Q: What does this site ask of a binder? It mixes oily surface, including a tryptophan, a tyrosine and a methionine, with charged lysine and arginine side chains and exposed polar backbone. A binder has to bury the first without leaving the others unsatisfied. The target is a TIGR03667 family PPOX class F420-dependent oxidoreductase from the Terrabacteria group, and the binder is a 94-residue helical miniprotein. Structures and outcomes alike are computed, the outcomes from scores of the modelled interface, and nothing here is measured by experiment.
Target sequence: MFTIDANTDFGARVLRRLRDEQVLWLTVVDRKNAPRSMPVWFLWDGETILIYSQPNQLKIRSIEANPNVDLHFNSDPGGGDVVVLLGQARVAPDAPPAVDNAPFVEKYHEPIAGLGMTPQSFSDSYSTPILVTPTRLWGF
Starting binder: SNAYEFFEKVMEFLDDNNIDIQEFNRFFASIDPDDEDFKEKIKEFLRENYGVDDEEELEEVAEILKEYHDELSEELDSPPVIRRFLRKLRRRRQ

In silico complex, binder last:
């Protein structure tokens, strides 16, 4: 069972970054076996990472063919403070829409307004939930 | 190289024609990229909803969106990327 050890300095830092930061890089393996990376908004719930996407995206087709993904934060400018999560991704139609996900709306209501959107219009557009189950953590 | 230049070109086209980026993004995401009518659906949307009437410009933009669909759609899907671009437009307009 994968867990992040809050009793280590590194594990505690990872948990803070998952709670507080708004952007991860998602890397998927496309159907030509090439890595493709894009920045995403995400919600950590203590076990999994939830991402909302628009339909017909490369990341969706890629995850459906190959569920292996990487999620990582930016390092600091010198290449330190590295946090990388490896995991398995799936399209999760069972997840609530973004507008019905109170923790997600709380985390992102200001950034959503910065897009010129409401939580409802964001939810209507970003209608494909992707759930990532982490399997390995590394960094320093 | 090419995808970034085309992203900026598409975004400037949308801005120059007062096209709502979120309405466009939602429409663009709704079209199957393998649809044979992909380019014509783009052109009809722009003509009918925004009155874009320069057919050479319509063909150029629709071809860019078809040729670079995966890259452009992922950029247009990315809230951090769109937010950064919207901030850039506000600075230019000031």
């Amino acid at each position: 069972m994968f867990t992040i050890d809050a009793n280590t300095d590194f594990g505690a830092r990872v948990l803070r970054r998952l709670r507080d930061e708004q952007v991860l890089w998602l890397t998927v393996v496309d159907r030509k076996n090439a890595p493709r990376s894009m920045p995403v908004w995400f919600l950590w719930d203590g076990e999994t990472i939830l991402i909302y996407s628009q339909p017909n995206q490369l990341k969706i087709r890629s995850i459906e063919a190959n569920p292996n993904v990487d999620l990582h934060f930016n390092s600091d400018p010198g290449g330190g403070d590295v946090v990388v999560l490896l995991g398995q991704a799936r399209v999760a139609p069972d997840a609530p829409p973004a507008v019905d996900n109170a923790p997600f709306v709380e985390k992102y209501h200001e950034p959503i307004a910065g897009l010129g959107m409401t939580p409802q219009s964001f939810s209507d557009s970003y209608s494909t939930p992707i759930l990532v189950t982490p399997t390995r953590l590394w960094g320093f | 190289s090419n995808a970034y230049e085309f992203f900026e070109k598409v975004m400037e086209f949308l801005d120059d024609n007062n096209i709502d980026i979120q309405e466009f993004n939602r429409f663009f995401a709704s079209i199957d990229p393998d649809d044979e009518d992909f380019k014509e659906k783009i052109k009809e949307f722009l003509r009918e909803n925004y009155g874009v009437d320069d057919e050479e410009e319509l063909e150029e933009v629709a071809e860019i969106l078809k040729e670079y669909h995966d890259e452009l759609s992922e950029e247009l899907d990315s809230p951090p990327v769109i937010r950064r671009f919207l901030r850039k437009l506000r600075r230019r307009r000031q």
How does the starting binder meet that mixture?

A: It divides the work. On the binder's helix 4, Asp70 and Glu71 form salt bridges with the target's Arg61 and Arg36, while Glu74 and Asp77 both pair with the target's Lys59. Ser73 hydrogen-bonds to the target's Gln57, and Ser78, in the loop that follows, to the backbone of the target's Pro39. Helix 5 brings the greasy part: Pro79 and Pro80 lie against the target's Trp41, and Ile82 and Leu86 against its Leu115. Helix 2 adds Gln22, which bonds to the backbone of Leu115 and touches Met117, and Ala29, which sits by the loop at Gln54 to Asn56. This binder is the first parent.

Q: The first step makes two substitutions on helix 4: leucine in place of Glu71 and aspartate in place of Ser73. Compared with the parent, has binding to the target improved?

A: No, predicted binding has declined, by a large margin, and the parent stays. Glu71 paired with the target's Arg36 and Ser73 bonded to its Gln57; the model of the variant no longer places the binder reliably. Leucine has no charge to offer an arginine, which probably hurts, but the two substitutions came together and their shares can't be separated.

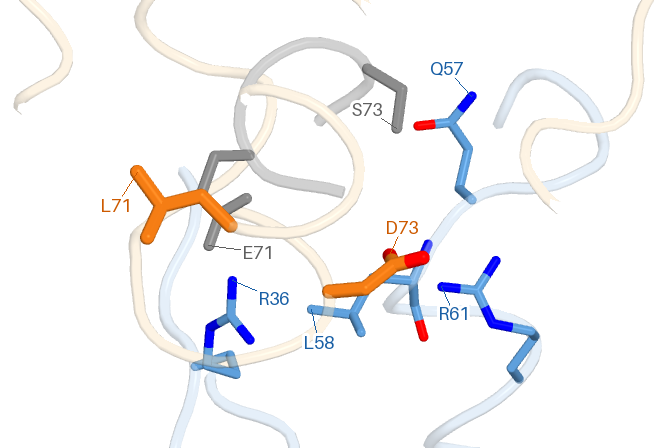
Leucine in place of Glu71 and aspartate in place of Ser73, laid onto the earlier pose, near the target's Arg36, Gln57, Leu58 and Arg61; old side chains are gray, new ones orange and target residues blue. In every panel, a dashed line is a polar contact in that particular model; the text counts only contacts that most of the models share.

Q: The next step puts isoleucine in place of Glu74 and asparagine in place of Asp77. Does this variant bind the target more tightly than the parent does?

A: No, far less tightly, by prediction, so the parent is kept. Glu74 and Asp77 both form salt bridges with the target's Lys59, and their side chains also bond to backbone at Leu58, Lys59 and Gln54. Neither replacement carries a charge, so the lysine probably loses both partners. The prediction can't say which loss matters more.

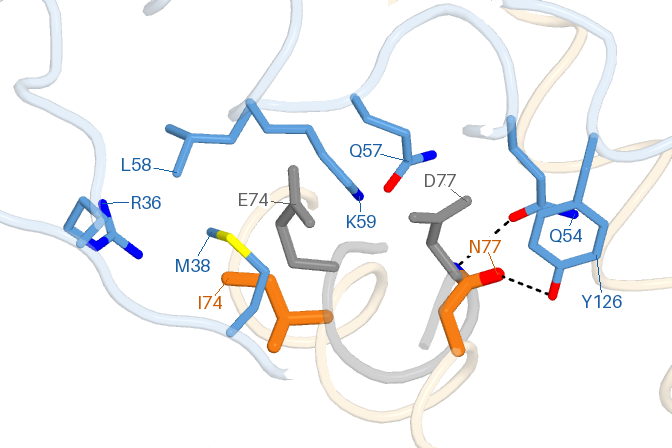
Isoleucine in place of Glu74 and asparagine in place of Asp77, with the target's Arg36, Met38, Gln54, Gln57, Leu58, Lys59 and Tyr126.

Q: Now alanine in place of Ser73, together with glutamine in place of Pro79. Is binding to the target diminished in this variant?

A: Yes, it is predicted to be greatly diminished, and the parent is unchanged. Alanine can't make the side-chain hydrogen bond that Ser73 gives the target's Gln57. Pro79 rests on Trp41, Leu115 and Tyr126 of the target, where a polar glutamine is probably a poor match. With both changed at once, neither can be blamed alone.

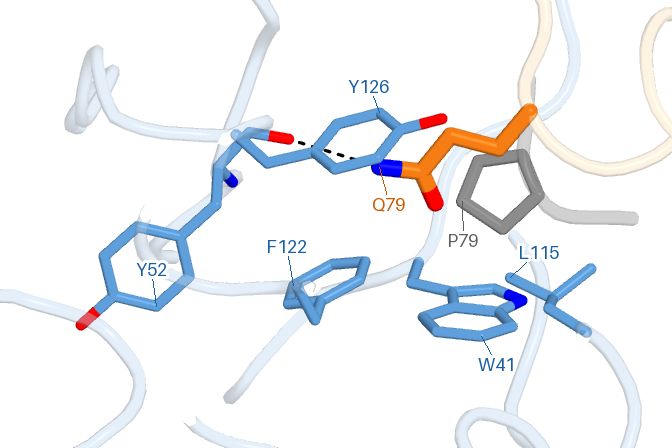
Glutamine in place of Pro79, with the target's Trp41, Tyr52, Leu115, Phe122 and Tyr126.

Q: What if Pro79 alone is changed, to valine, which is also nonpolar? Would that make the binder better?

A: Probably not; it looks much worse in the prediction, and the parent stays. This time the loss belongs to one position. Valine is as greasy as the site could want, yet the modelled binder no longer settles dependably against Trp41, Leu115 and Tyr126. Being nonpolar is therefore not enough here; proline's rigid ring may be what counts.

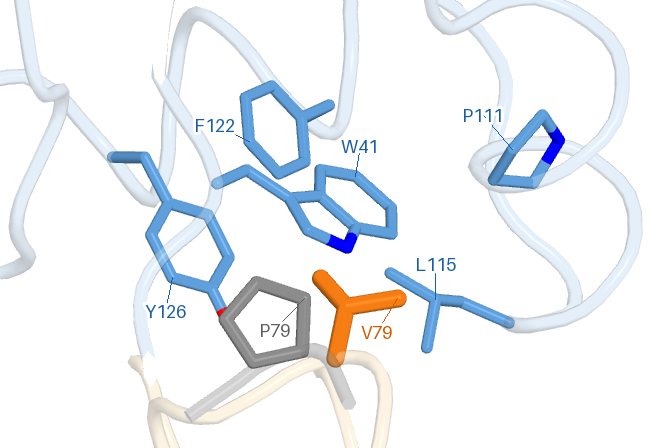
Valine in place of Pro79, laid onto the earlier pose, with the target's Trp41, Pro111, Leu115, Phe122 and Tyr126.

Q: The next substitution is far along helix 5: asparagine in place of Arg90. Compared with the parent, does binding improve?

A: No, predicted binding is on a par, and the parent is retained. Arg90 has no lasting contact with the target in this model, and neither does the asparagine. Removing a positive charge that touches nothing would be expected to change little.

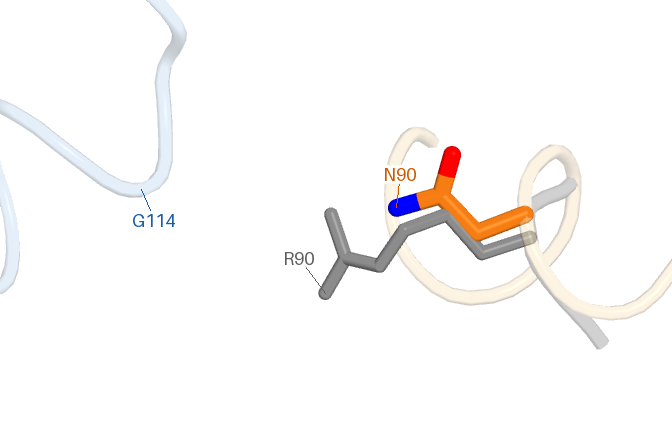
Asparagine in place of Arg90, with the target's Gly114.

Q: Consider arginine in place of Ser78 with alanine in place of Pro79. Does that pair bind the target more tightly than the parent?

A: No, much less tightly, the model suggests, so the parent carries on. Ser78 is a small residue bonded to the backbone of the target's Pro39, and arginine is far bulkier and charged. Alanine keeps position 79 nonpolar but gives up the proline ring over Trp41, Leu115 and Tyr126. Either could plausibly upset the fit, and this step doesn't tell them apart.

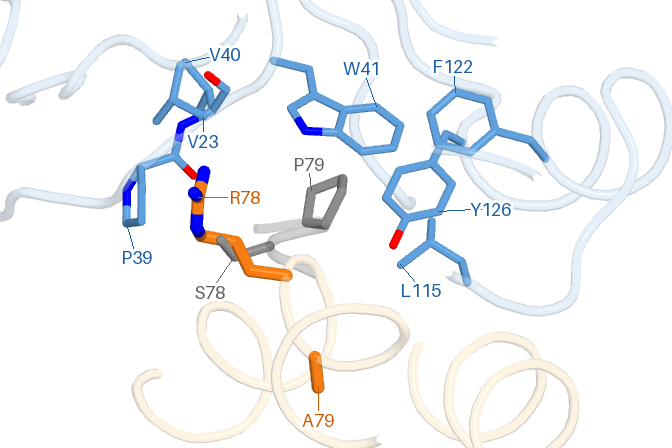
Arginine in place of Ser78 and alanine in place of Pro79, laid onto the earlier pose, with the target's Val23, Pro39, Val40, Trp41, Leu115, Phe122 and Tyr126.

Q: On helix 2, alanine takes the place of Gln22. Is binding diminished?

A: No; it is predicted to be enhanced, and this variant becomes the parent. That is surprising at first, since Gln22 bonded to the backbone of the target's Leu115 and touched Met117, while Ala22 only grazes Gln54 and Ser125. Elsewhere, Asn25 and the backbone of Leu76 gain hydrogen bonds to the target's Gln54, and Ala29 now rests on Asn56 rather than on Gln54 and Pro55. A smaller side chain may let helix 2 sit better, though the contacts don't prove it.

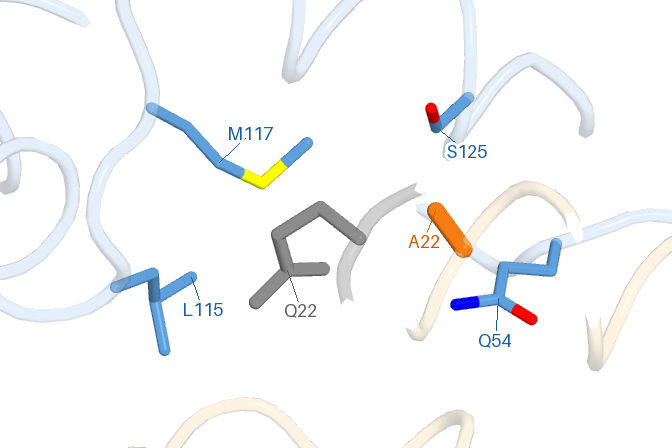
Alanine in place of Gln22, with the target's Gln54, Leu115, Met117 and Ser125.

Q: In this new parent, valine replaces both Pro79 and Arg90. Would that make the binder better?

A: Probably not; it looks far worse by prediction, and the parent holds. Pro79 now lies against Trp41, Phe122 and Tyr126 of the target, and Arg90 has acquired a hydrogen bond to the backbone of Gly114, which valine's side chain can't make. The same change at Pro79 was also costly alone in the earlier parent, so it is a likely contributor, but this pair doesn't isolate it.

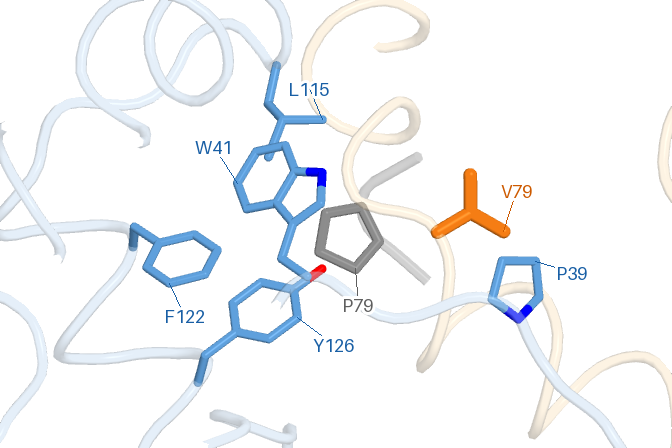
Valine in place of Pro79, laid onto the earlier pose, with the target's Pro39, Trp41, Leu115, Phe122 and Tyr126.

Q: Next door, isoleucine goes in place of Val81. Compared with the parent, has binding improved?

A: No, predicted binding is on a par, so the parent is not replaced. Valine and isoleucine both rest on the target's Pro39. The newcomer is only slightly larger and equally nonpolar, which probably explains why so little changes.

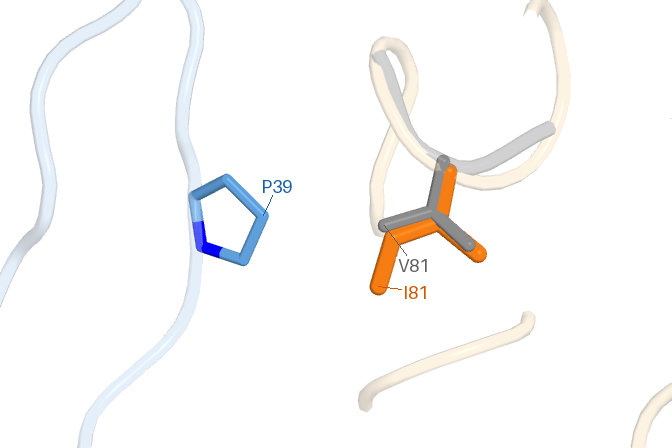
Isoleucine in place of Val81, with the target's Pro39.

Q: Here lysine replaces Ala22 and aspartate replaces Glu74. Does the variant bind more tightly than the parent?

A: No, less tightly, by prediction, and the parent remains. Lys22 reaches the target's Met117, but Asp74 keeps only the contact with Met38, losing the salt bridge with Lys59 and the bonds around Gln57, Leu58 and Lys59. Aspartate has the same charge as glutamate on a shorter side chain, so reach is a likely problem. Asp70 also loses its salt bridge with the target's Arg61, and the two substitutions can't be scored separately.

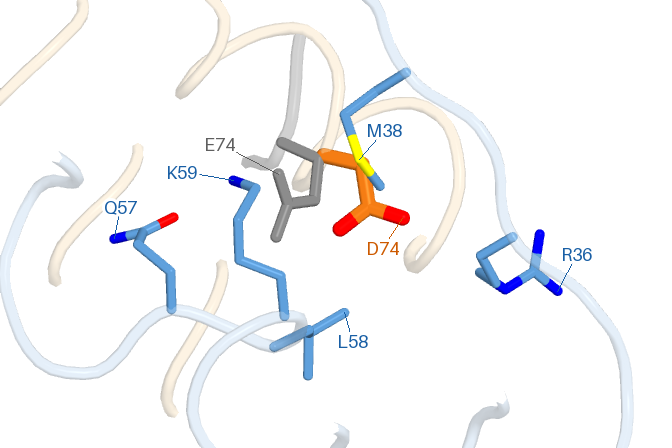
Aspartate in place of Glu74, with the target's Arg36, Met38, Gln57, Leu58 and Lys59.

Q: On helix 5, histidine goes in place of Arg83. Is binding diminished?

A: Yes, it is predicted to be diminished, and the parent stays. In the parent, Arg83 hydrogen-bonds to the target's own Gln22 and lies on Pro111. His83 does neither and touches Gly114 instead. The shorter side chain probably can't cover the same ground.

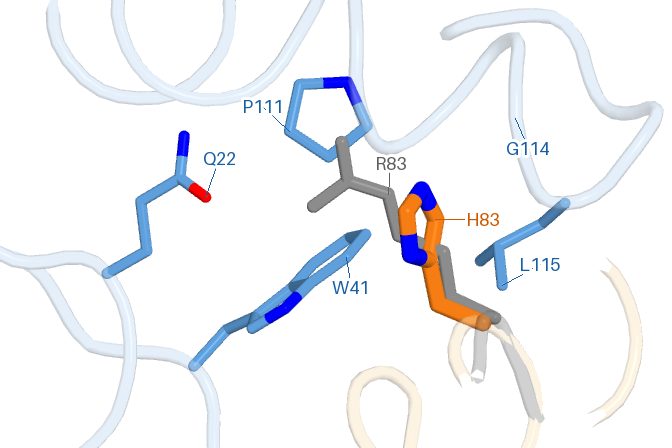
Histidine in place of Arg83, with the target's Gln22, Trp41, Pro111, Gly114 and Leu115.

Q: Back on helix 2, arginine takes the place of Asn25. Would it make the binder better?

A: Probably not; it looks far worse in the model, and the parent is kept. Asn25 hydrogen-bonds to the target's Gln54. With arginine there, the predicted placement of the binder becomes unreliable, perhaps because a much longer, charged side chain doesn't fit where a compact polar one did.

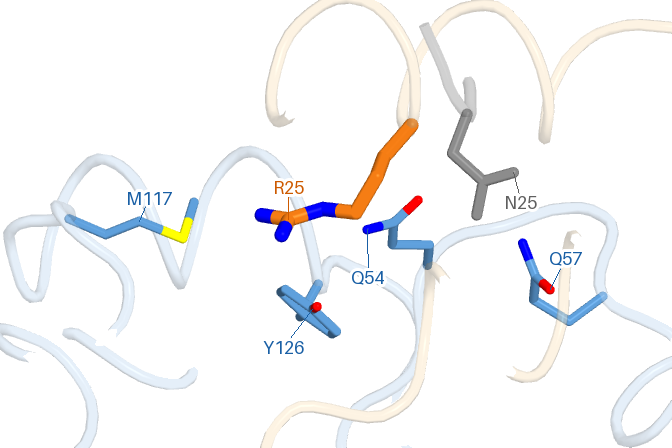
Arginine in place of Asn25, with the target's Gln54, Gln57, Met117 and Tyr126.

Q: Now tyrosine alone in place of Asp77. Compared with the parent, is binding improved?

A: No, predicted binding has declined sharply, and the parent goes forward unaltered. Asp77 pairs with the target's Lys59, and its side chain bonds to the backbone of Gln54. Tyrosine is large and has no negative charge for the lysine, a likely reason that the modelled interface doesn't hold.

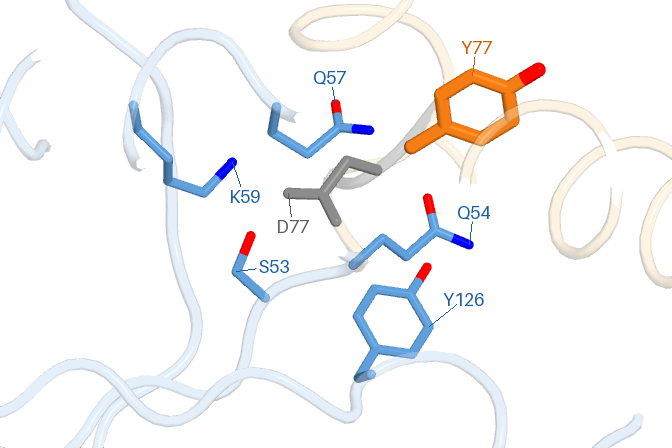
Tyrosine in place of Asp77, with the target's Ser53, Gln54, Gln57, Lys59 and Tyr126.

Q: A subtler one: threonine in place of Ser30, adding a single methyl group. Does it bind the target more tightly?

A: No, less tightly, according to the prediction, and the parent survives. Thr30 does rest more firmly on the target's Asn56 than Ser30 did, but neighbouring Ala29 loses its own contact with that residue. One contact is traded for another, which doesn't fully explain the decline.

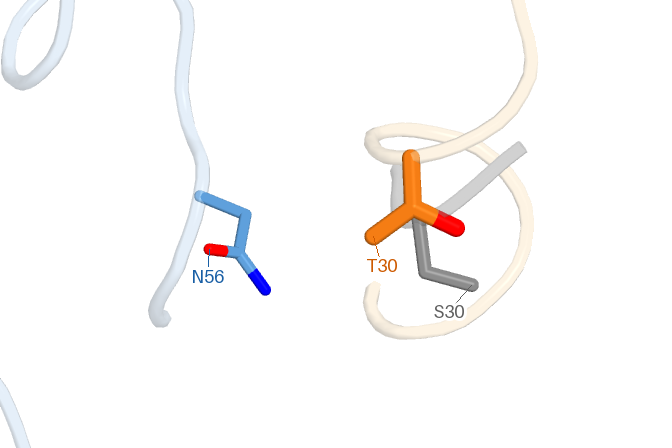
Threonine in place of Ser30, with the target's Asn56.

Q: Valine in place of Ser78, with nothing else altered. Is binding diminished?

A: Yes, greatly diminished in the prediction, and the parent stands. Ser78's side chain hydrogen-bonds to the backbone of the target's Pro39. Valine is similarly modest in size but can't form that bond, so the loss of polarity is the likely cause.

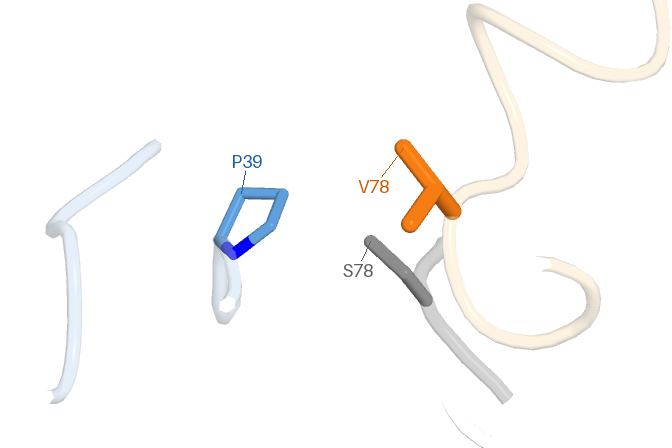
Valine in place of Ser78, with the target's Pro39.

Q: Finally, valine replaces Arg26 on helix 2 and leucine replaces Glu75 on helix 4. Would this make the binder better?

A: Probably, yes: predicted binding improves, and the variant becomes the parent. Arg26 had no lasting contact, whereas Val26 rests on the target's Gln54, Pro55 and Ser125. Leu75, like Glu75, makes no steady contact. The hydrogen bonds from Leu76's backbone to Gln54 and from Arg90 to Gly114 disappear, so the gain comes despite some losses. Val26's new contacts are a plausible reason, but leucine's share is unknown.

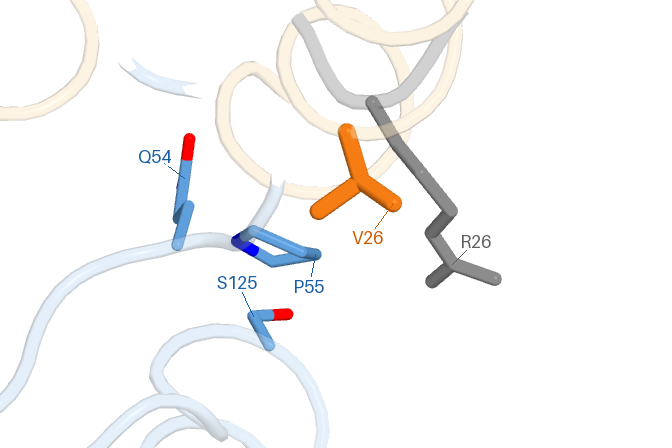
Valine in place of Arg26, with the target's Gln54, Pro55 and Ser125.

Q: Which design is best overall, then?

A: The last parent, which carries alanine at 22, valine at 26 and leucine at 75. It is predicted to bind far better than the starting binder, with a confidently modelled interface.
Final binder: SNAYEFFEKVMEFLDDNNIDIAEFNVFFASIDPDDEDFKEKIKEFLRENYGVDDEEELEEVAEILKEYHDELSELLDSPPVIRRFLRKLRRRRQ

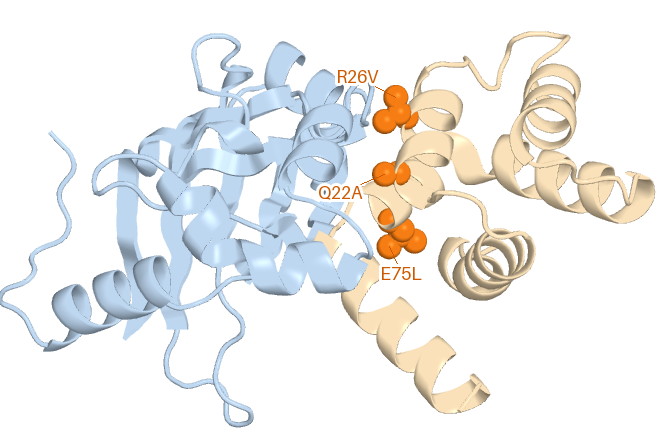
The whole final complex, target in pale blue and binder in pale orange, with the side chains that differ from the start shown as orange spheres.

Q: What does this target want from a binder?

A: The predictions favor acids on helix 4 facing the target's basic residues. Asp77 should stay: tyrosine alone fails there, and asparagine fails in a pair. Glu74 seems to need both its charge and its length, and Glu71 its charge, though those positions were only tested alongside other changes. The same caution applies to Ser73, where alanine and aspartate both appear in failed pairs.

At the turn into helix 5, keep Ser78, small and able to hydrogen-bond, and Pro79 against the aromatic residues. Valine alone is costly at either position. Position 81 accepts valine or isoleucine against Pro39, and Arg83 is favored over histidine.

On helix 2, the predictions favor small or modest side chains: alanine at 22, asparagine rather than arginine at 25, serine rather than threonine at 30, and probably valine at 26. Avoid trading a hydrogen bond for grease at Ser78, or removing charge opposite Lys59. But don't protect every contact: losing Gln22's hydrogen bond accompanies a predicted gain, so the fit of the whole interface matters more than any tally of its parts.